The target is the histidine biosynthesis bifunctional protein HisIE from Alphaproteobacteria.

Target sequence: MNASSCAFFAERCSIEQVELGDELAPRFDRAGLLPAIVVDATTGQVLMLGYMNAEAFARTLHSREVHFWSRSRQAIWRKGEHSGFTQSVERVLVDDDQDALVVHARVNGPGSCHVGFRSCFYREIDLDTIAGTNPVHLRQIEPNSAFDAAAVYAGLPNPTRV

Starting binder sequence: GDLTEADVDFSDYDMFEEFVKTPEYKQLQKQYVKDYQALEKEIEQNGYGDGDEEKQQLLAQFLANKRAAYVAFYLEKKRQQ

Predicted starting complex, target first:
């Protein structure tokens, strides 16, 4: 997307303007994308990481509903468009050079993960299992699903790749 | 022959992708989100419990309405073929 054609985005004219100015001038990566971490606006829990192209970012700001770009589908998708569990934007933070986002959102449902948990980050690397050639294990940190994922996502392919 | 609910393929991903773009689905989703937000506000204002039973009832109703709307959409599309 041509950044100069987007009414939302200023051109990146100087380091000072980008780092200390008050205009939104995002820098998309070479694939045209920004990473966006979504944080639960109520609890502070990190919920997921997604990517936005310029149009997805503009739609997120206009609608106050989180939109991402899907590399596999080559399409913009509104988070929760299939499940119903949309994410209503309360704040959007940009980092110092405006190439990453933190989005504080209210989840309009029991969770954000297609597996059925509140957060996509429902497992941690068990650091105590890191030893030479021994297998490294995960430990699940959400003990129970927040909802019946099979019921909610019926009719949809699983997005996980193997 | 006449198509019935038994003919609905719930794993037809292309049909489901068309369905979620319909005004009928979008209305159901908007109503669910509106009701969920109203319930969250009521819980915050009143301080009673976490509203789990009420949230489960909202979700169950939304899923039932979604399934019914998808069945109707699927059958109409197949009749047009």
């Amino acid at each position: 997307m041509n950044a100069s054609s987007c009414a939302f985005f200023a051109e990146r004219c100087s380091i000072e303007q980008v780092e200390l100015g008050d205009e939104l001038a995002p820098r998309f990566d070479r694939a045209g994308l920004l990473p966006a971490i979504v944080v639960d606006a109520t609890t502070g829990q990190v919920l997921m990481l997604g990517y936005m192209n310029a149009e997805a970012f503009a739609r997120t700001l206009h609608s106050r509903e989180v939109h991402f770009w899907s590399r596999s589908r080559q399409a913009i998708w509104r988070k929760g468009e299939h499940s119903g569990f949309t994410q209503s934007v309360e704040r959007v933070l940009v980092d110092d050079d405006q190439d990453a986002l933190v989005v504080h959102a209210r989840v309009n449902g029991p969770g954000s993960c297609h597996v059925g948990f509140r957060s996509c980050f429902y497992r941690e690397i068990d650091l105590d299992t890191i030893a030479g050639t021994n297998p490294v294990h995960l430990r699940q940190i959400e003990p129970n699903s927040a909802f019946d994922a099979a019921a909610v996502y019926a009719g949809l392919p699983n997005p996980t790749r193997v | 022959g006449d198509l019935t609910e038994a003919d609905v393929d719930f794993s037809d991903y292309d049909m489901f992708e068309e369905f979620v773009k319909t005004p009928e689905y979008k209305q159901l989703q908007k109503q669910y989100v509106k009701d969920y937000q109203a319930l969250e506000k009521e819980i915050e204002q009143n301080g009673y419990g976490d509203g789990d039973e009420e949230k489960q009832q909202l979700l169950a109703q939304f899923l039932a309405n979604k399934r019914a709307a998808y069945v109707a959409f699927y059958l109409e599309k197949k009749r047009q073929q």

Every structure and every binding outcome described here is computed from models of the two proteins together; none has been measured.

## F10P with Y36A

The first variant makes two changes to the starting design, F10→P in the loop before helix 1 and Y36→A in helix 2. It is a poorer predicted binder, so the starting design remains the incumbent.

In the incumbent, the backbone of F10 hydrogen-bonds to the backbone of the target's G155. Y36 lies against the target's N108 and G109, and its side chain also hydrogen-bonds to the backbone of G109. The model does not place this variant reliably, so its new contacts cannot be read. A likely reason for the decline is that alanine has neither the ring nor the hydroxyl that Y36 uses at N108 and G109. Proline, which has no backbone NH to offer, may contribute as well, and the pair cannot be separated.

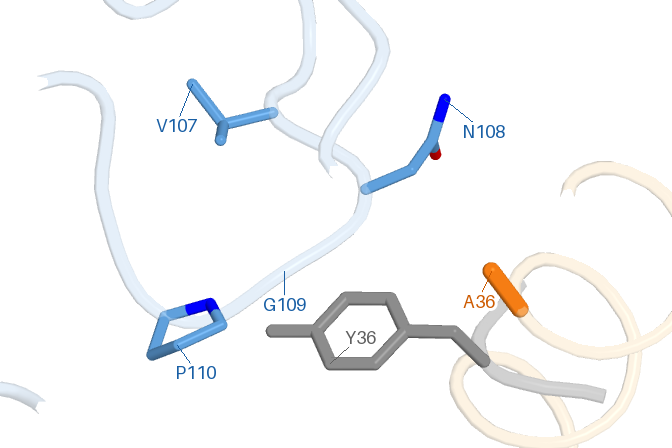
Close-up of Y36→A laid onto the earlier design's pose, with target residues V107, N108, G109 and P110; the old side chain is gray, the new one orange and the target blue. The close-ups each come from a single predicted structure, whose polar contacts are dashed; the description keeps to bonds found in a majority of the models.

## S11G

This variant carries one change, S11→G, in the same loop ahead of helix 1. The modelled interface is about as good as before, and the incumbent stays as it was.

S11 makes only slight contact with the target's G155, and glycine does the same. The one recorded difference is far from the change: E40, in helix 2 of the binder, loses its salt bridge with the target's R106. Serine's small side chain was doing little here, which probably explains why removing it matters so little.

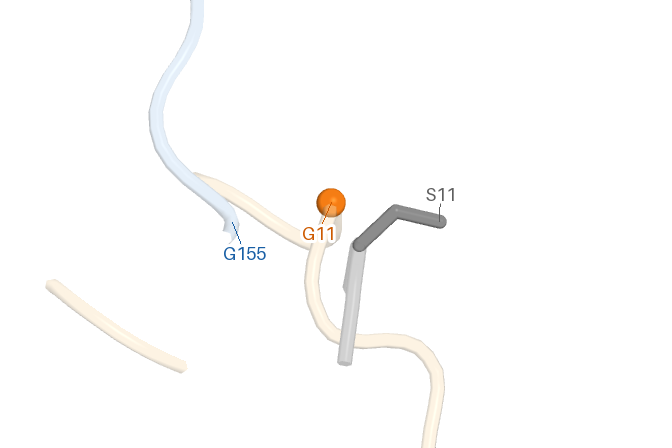
Close-up of S11→G beside target residue G155.

## F10Y with F16R

Here F10→Y in the loop is combined with F16→R in helix 1. The modelled interface improves, and this variant becomes the incumbent.

F16 had rested on the target's H82 and L156. R16 keeps L156, gives up H82, and sends a side-chain hydrogen bond to the backbone of A154. At position 10 the backbone hydrogen bond to G155 disappears, leaving Y10 with only light contact to A154 and G155. Nearby, S11 now sits against G155. In helix 2, Q29 exchanges its bonds to R78 and the backbone of G80 for one to the backbone of G84, while Y32 moves off G84.

The gain plausibly comes from arginine, which is long enough to keep a nonpolar contact while its charged end meets a polar backbone group. Since the two changes arrived together, that credit is provisional.

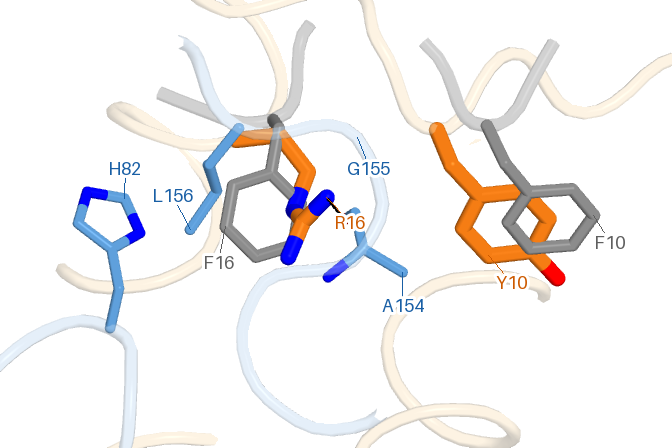
Close-up of F16→R and F10→Y, with target residues H82, A154, G155 and L156.

## R16K with E17A

Two neighbors in helix 1 change in this variant, R16→K and E17→A. It is a poorer predicted binder than the incumbent, which is kept.

K16 reproduces the contacts of R16, with a hydrogen bond to the backbone of A154 and packing against L156. The visible losses are next door. E17 had formed a salt bridge with the target's R73 and a hydrogen bond to H82, although it also sat close to the like-charged E81. A17 is left with a faint touch on H82, and S11 comes away from G155. The contacts do not show which of these differences matters, and the similar footing of K16 does not prove that lysine is as good as arginine.

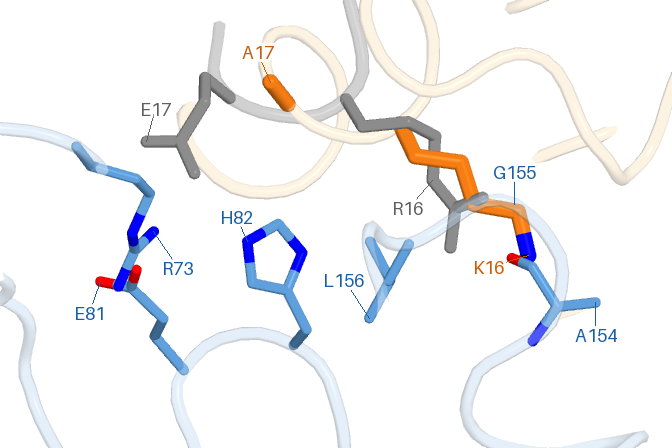
Close-up of R16→K and E17→A, with target residues R73, E81, H82, A154, G155 and L156.

## Y10K with Y36S and Q37N

Three changes come together here: Y10→K in the loop, and Y36→S and Q37→N side by side in helix 2. The modelled interface deteriorates badly, and the incumbent is unchanged.

Before the changes, Y10 brushes A154 and G155, Y36 covers N108 and G109 with a hydrogen bond to the backbone of G109, and Q37 hydrogen-bonds to N108. Afterwards the model offers no placement that can be trusted, so no replacement contacts can be described. Serine is polar but small, and it probably cannot cover N108 and G109 as an aromatic ring does. The shorter N37 and the new charge at position 10 may also play a part.

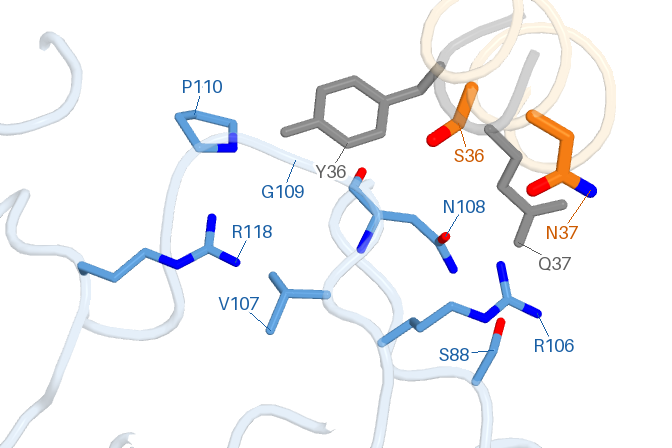
Close-up of Y36→S and Q37→N laid onto the earlier design's pose, with target residues S88, R106, V107, N108, G109, P110 and R118.

## Y25M with Y36W and K55L

This variant combines Y25→M and Y36→W in helix 2 with K55→L in helix 3. It is a better predicted binder and becomes the incumbent.

W36 gives up the hydrogen bond to the backbone of G109, but now covers P110 as well as N108 and G109. M25 loses the hydrogen bonds that Y25 made to the backbone of E81 and H82, and has no lasting contact of its own. Neither K55 nor L55 holds a steady contact in this comparison. Around them, Y32 shifts from F85 to N108, L59 reaches P110, and K66 gains a hydrogen bond to the backbone of S83.

Tryptophan's larger aromatic surface, well suited to a proline, is a reasonable explanation. The three changes were not tested apart, however, so the improvement belongs to the set.

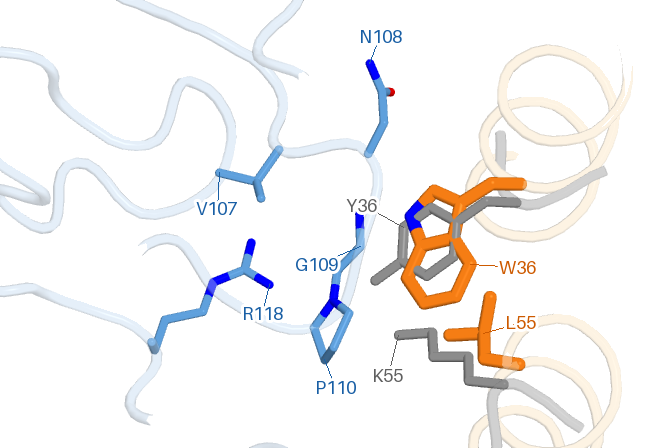
Close-up of Y36→W and K55→L, with target residues V107, N108, G109, P110 and R118.

## Y32W

A single change in helix 2, Y32→W, makes up this variant. The modelled interface improves again, and W32 is carried forward in the new incumbent.

Y32 had packed against N108 and hydrogen-bonded to its backbone. W32 retains that hydrogen bond, adds another to the backbone of G84, and lays its ring system against G84 and F85. One contact is lost nearby, the hydrogen bond from Q37 to S88. With no other change present, the improvement can be assigned to this substitution. Its probable source is the broader aromatic side chain, which meets another aromatic residue in F85 and still has an NH for hydrogen bonding.

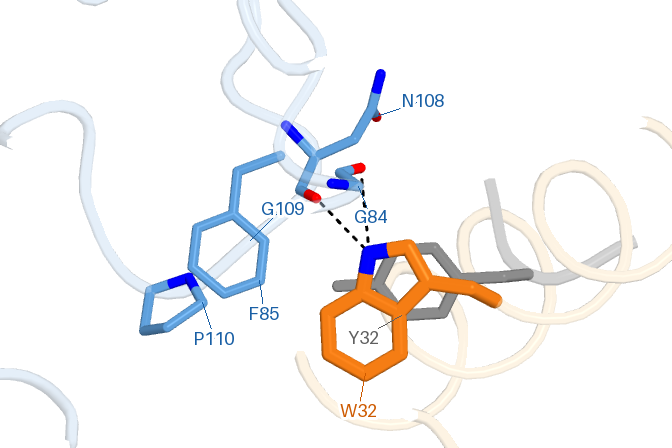
Close-up of Y32→W, with target residues G84, F85, N108, G109 and P110.

## E17I with Q29S and L63F

One change falls in each helix: E17→I in helix 1, Q29→S in helix 2 and L63→F in helix 3. This is a far poorer predicted binder, and the incumbent stays.

In the incumbent, E17 pairs with R73 while sitting near E81, Q29 packs on G84 and hydrogen-bonds to its backbone, and L63 rests on A151 and V152. The variant has no dependable modelled pose, so the fate of each contact is unknown. The short side chain of S29 may fail to reach G84 as glutamine does, but any of the three changes, or their sum, could be responsible.

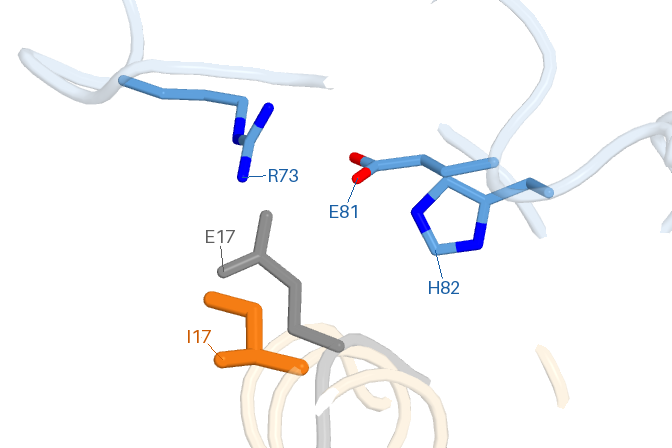
Close-up of E17→I laid onto the earlier design's pose, with target residues R73, E81 and H82.

## V33I with L59F

The changes here are V33→I in helix 2 and L59→F in helix 3, both exchanging one nonpolar side chain for a larger one. The modelled interface becomes much worse, and neither change is kept.

The direct contacts look untouched: I33 still packs on N108, and F59 still packs on F85 and V152. The losses are at other binder positions. Y13 no longer hydrogen-bonds to H82, W32 loses its bond to the backbone of G84, and Q37 loses N108. One possibility is that the added bulk pushes the helices slightly out of place, but the contacts alone do not explain so large a drop.

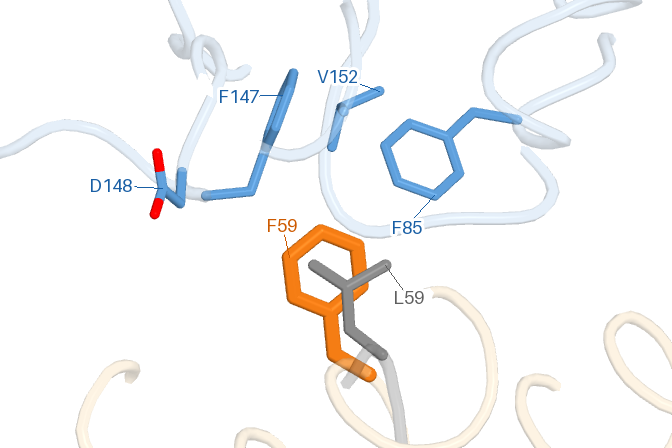
Close-up of L59→F, with target residues F85, F147, D148 and V152.

## Y10E with E17Q and L63D

This variant has Y10→E in the loop, E17→Q in helix 1 and L63→D in helix 3. It is a far poorer predicted binder, so the incumbent stands.

Y10 made only light contact with A154 and G155, E17 held R73, and L63 packed against A151 and V152. No trustworthy pose emerges for the variant. The most suspect change is L63→D, since it would put a negative charge against the nonpolar side chains of A151 and V152. The other two changes prevent a firm assignment.

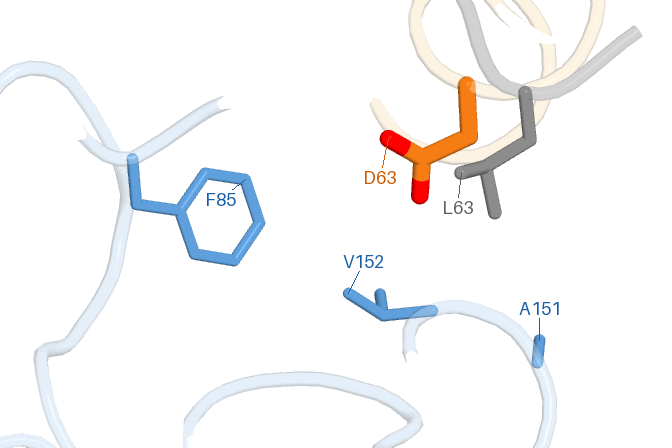
Close-up of L63→D laid onto the earlier design's pose, with target residues F85, A151 and V152.

## E17D with D50N

E17→D in helix 1 is paired with D50→N in a loop. The modelled interface is essentially level with the incumbent's, which is retained.

D17 keeps both the salt bridge with R73 and the uneasy closeness to E81. Position 50 has no steady contact with the target before or after. The preserved negative charge at position 17 fits the lack of any real difference.

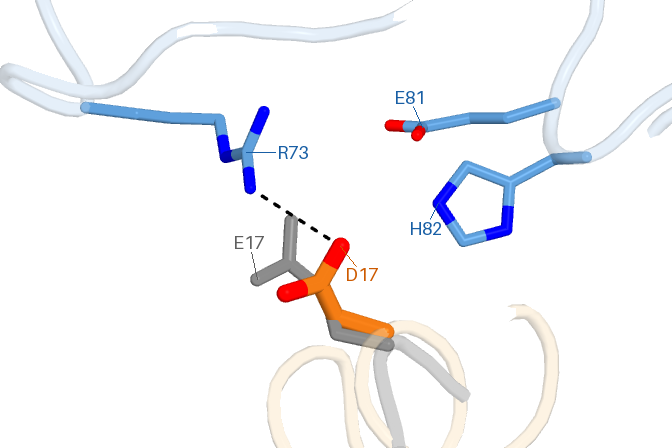
Close-up of E17→D, with target residues R73, E81 and H82.

## E17R

The only change is E17→R, which reverses the charge at this position in helix 1. As a predicted binder, the variant is about equal to the incumbent, and the incumbent does not change.

The salt bridge with R73 is gone, and R17 merely grazes H82. Losing that bridge therefore carries no clear predicted cost. A likely reason is that the site is electrically mixed: glutamate suits R73 but not E81, while arginine has the opposite balance.

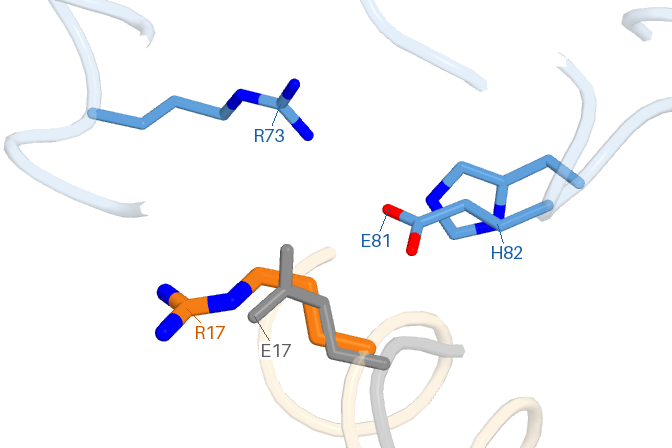
Close-up of E17→R, with target residues R73, E81 and H82.

## S11Y with W36Q

This variant joins S11→Y in the loop to W36→Q in helix 2. The modelled interface deteriorates sharply, and the incumbent is kept.

Y11 gains packing against G155. W36 had covered N108, G109 and P110 and hydrogen-bonded to the backbone of V107; Q36 holds only N108, by packing and a hydrogen bond. Farther away, Y13 loses its hydrogen bond and packing at H82, and R16 loses its bond to the backbone of A154. Glutamine's lack of an aromatic surface probably hurts at position 36, while the bulk of Y11 may disturb its neighbors in helix 1. The two effects cannot be told apart.

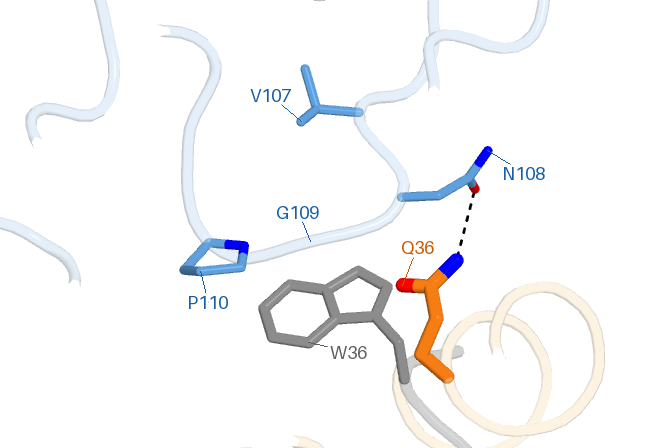
Close-up of W36→Q, with target residues V107, N108, G109 and P110.

## W36Y with L55I and K66Q

W36→Y in helix 2 is combined with L55→I and K66→Q in helix 3. The result is a poorer predicted binder, and the incumbent remains.

Y36 loses P110 and the bond to the backbone of V107, but regains one to the backbone of G109. I55 still packs on P110, as L55 does in the incumbent. Q66 keeps its hydrogen bond to the backbone of H82 but loses the one to S83, perhaps because glutamine is shorter than lysine. Elsewhere, Q29 moves from the backbone of G84 to R78 and the backbone of G80, Q56 gains a bond to the backbone of A146, and Y13 lets go of H82. The decline cannot be pinned to one change.

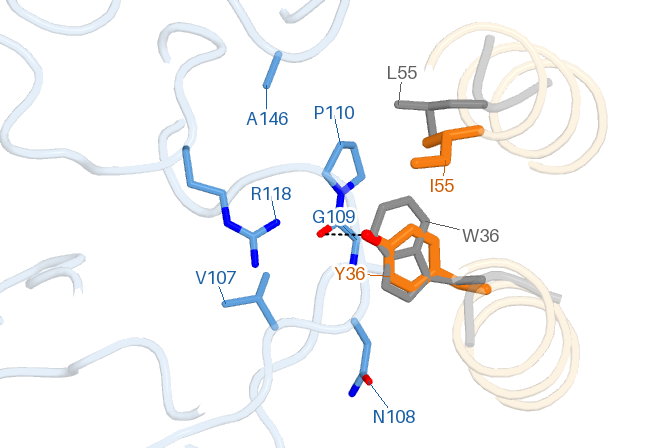
Close-up of W36→Y and L55→I, with target residues V107, N108, G109, P110, R118 and A146.

## Y10F with V20L and W36Y

Three changes are made here: Y10→F in the loop, V20→L in helix 1 and W36→Y in helix 2. The modelled interface is neither clearly better nor clearly worse, and the incumbent is retained.

F10 touches A154 and G155 as lightly as Y10 did. L20 still packs on H82 and also reaches E81. Y36 again trades P110 and the backbone of V107 for a hydrogen bond to the backbone of G109. All three replacements preserve the general character of the original side chain, which probably explains the small effect, although a gain at one position could be hiding a loss at another.

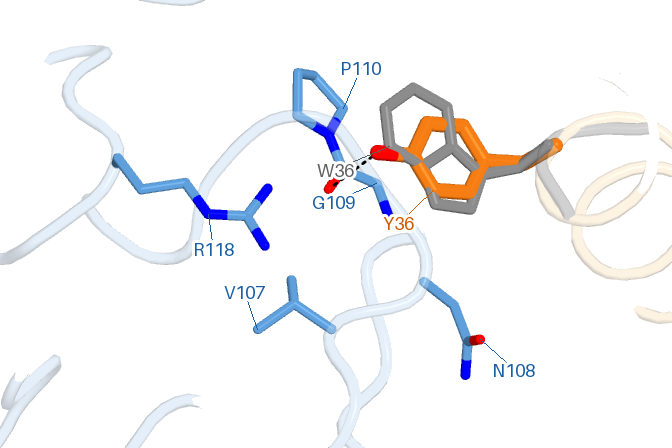
Close-up of W36→Y, with target residues V107, N108, G109, P110 and R118.

## E17G with Q29R and L55D

This variant changes each helix once: E17→G in helix 1, Q29→R in helix 2 and L55→D in helix 3. It is a much poorer predicted binder, leaving the incumbent in place.

E17 had paired with R73, Q29 had packed on G84 and bonded to its backbone, and L55 had packed on P110. The model finds no reliable arrangement for the variant, so the new side chains cannot be assigned contacts. Replacing nonpolar L55 with a charged aspartate would be expected to spoil the packing on P110. Glycine's tendency to loosen a helix, or the charge at position 29, could matter just as much.

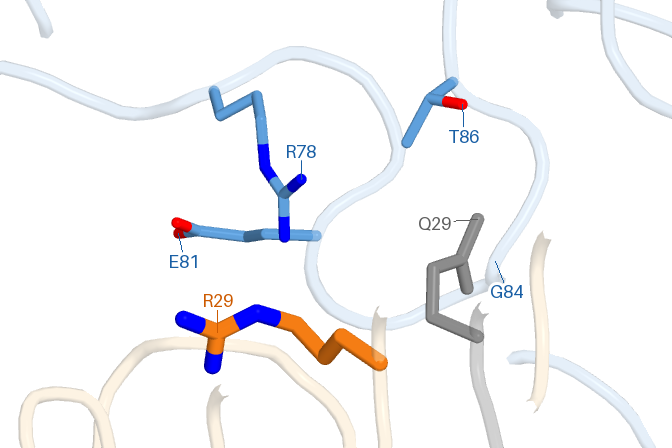
Close-up of Q29→R laid onto the earlier design's pose, with target residues R78, E81, G84 and T86.

## E17W

E17→W in helix 1 is the sole change. The variant is a poorer predicted binder, and the incumbent is unchanged.

W17 packs on R73 instead of forming a salt bridge with it, and Y13 loses its hydrogen bond to H82. This patch, with R73 and E81 side by side, probably suits a charged side chain better than a large, mostly nonpolar one.

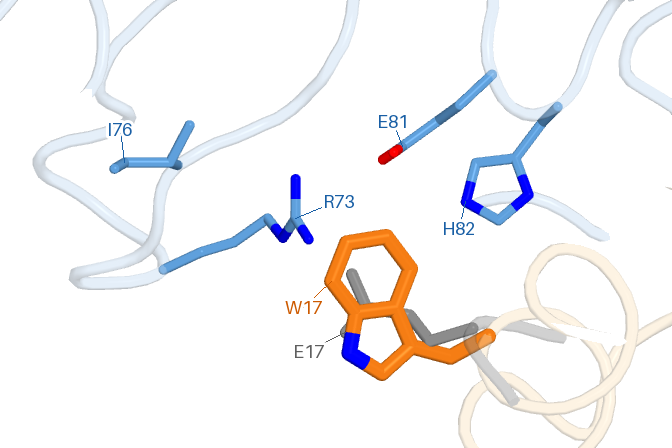
Close-up of E17→W, with target residues R73, I76, E81 and H82.

## The best design

The overall best is the variant that introduced W32. It differs from the starting design by F10→Y, F16→R, Y25→M, Y32→W, Y36→W and K55→L, and it is a far better predicted binder, with a confidently modelled interface.

Best binder sequence: GDLTEADVDYSDYDMREEFVKTPEMKQLQKQWVKDWQALEKEIEQNGYGDGDEELQQLLAQFLANKRAAYVAFYLEKKRQQ

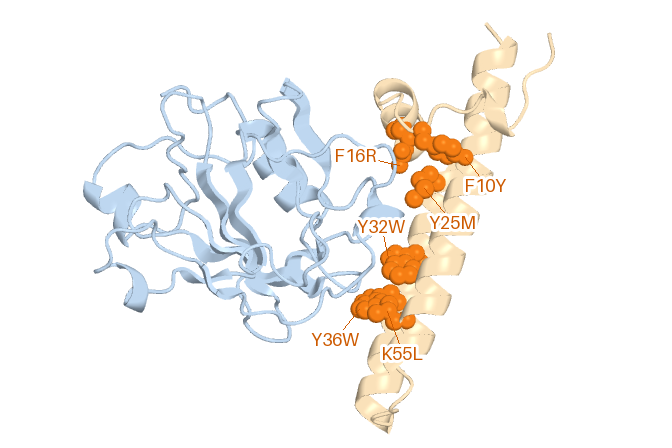
The whole complex, with the target pale blue, the binder pale orange and the side chains that differ from the starting design shown as orange spheres.

## What this target wants from a binder

The predictions favor broad aromatic side chains in the middle of helix 2. Position 32 gives the clearest lesson: tryptophan, tested alone, improves on tyrosine by covering G84 and F85 while bonding to the backbone of G84 and N108. Position 36 also appears to need an aromatic residue over N108 and G109. Alanine, serine and glutamine all appear there in losing variants, though always with other changes. Tryptophan adds P110, but its advantage over tyrosine is unproven.

In helix 1, a long, positively charged residue at position 16 suits the backbone of A154 and the side of L156. Arginine is the supported choice; lysine makes the same contacts but was tested only in a losing pair. Y13 should keep its place around R73, H82, L156 and P157, because its contact with H82 is lost in several of the poorer variants. Position 17 accepts either charge, so its salt bridge with R73 seems dispensable, but tryptophan is unfavorable there.

Helix 3 supplies nonpolar contacts: L55 on P110, L59 on F85 and V152, and L63 on A151 and V152. The predictions give no support for aspartate at 55 or 63, or for phenylalanine at 59 or 63, though each was tested only alongside other changes. Q29 and K66 are best left as they are, for their bonds to the backbone of G84 and of H82 and S83. The loop at positions 10 and 11 touches the target lightly: tyrosine or phenylalanine serves at 10, and serine or glycine at 11.

The main things to avoid are small or nonaromatic residues at position 36, charges placed against the nonpolar patches under helix 3, and extra bulk where the helices already fit, as the joint change at 33 and 59 suggests.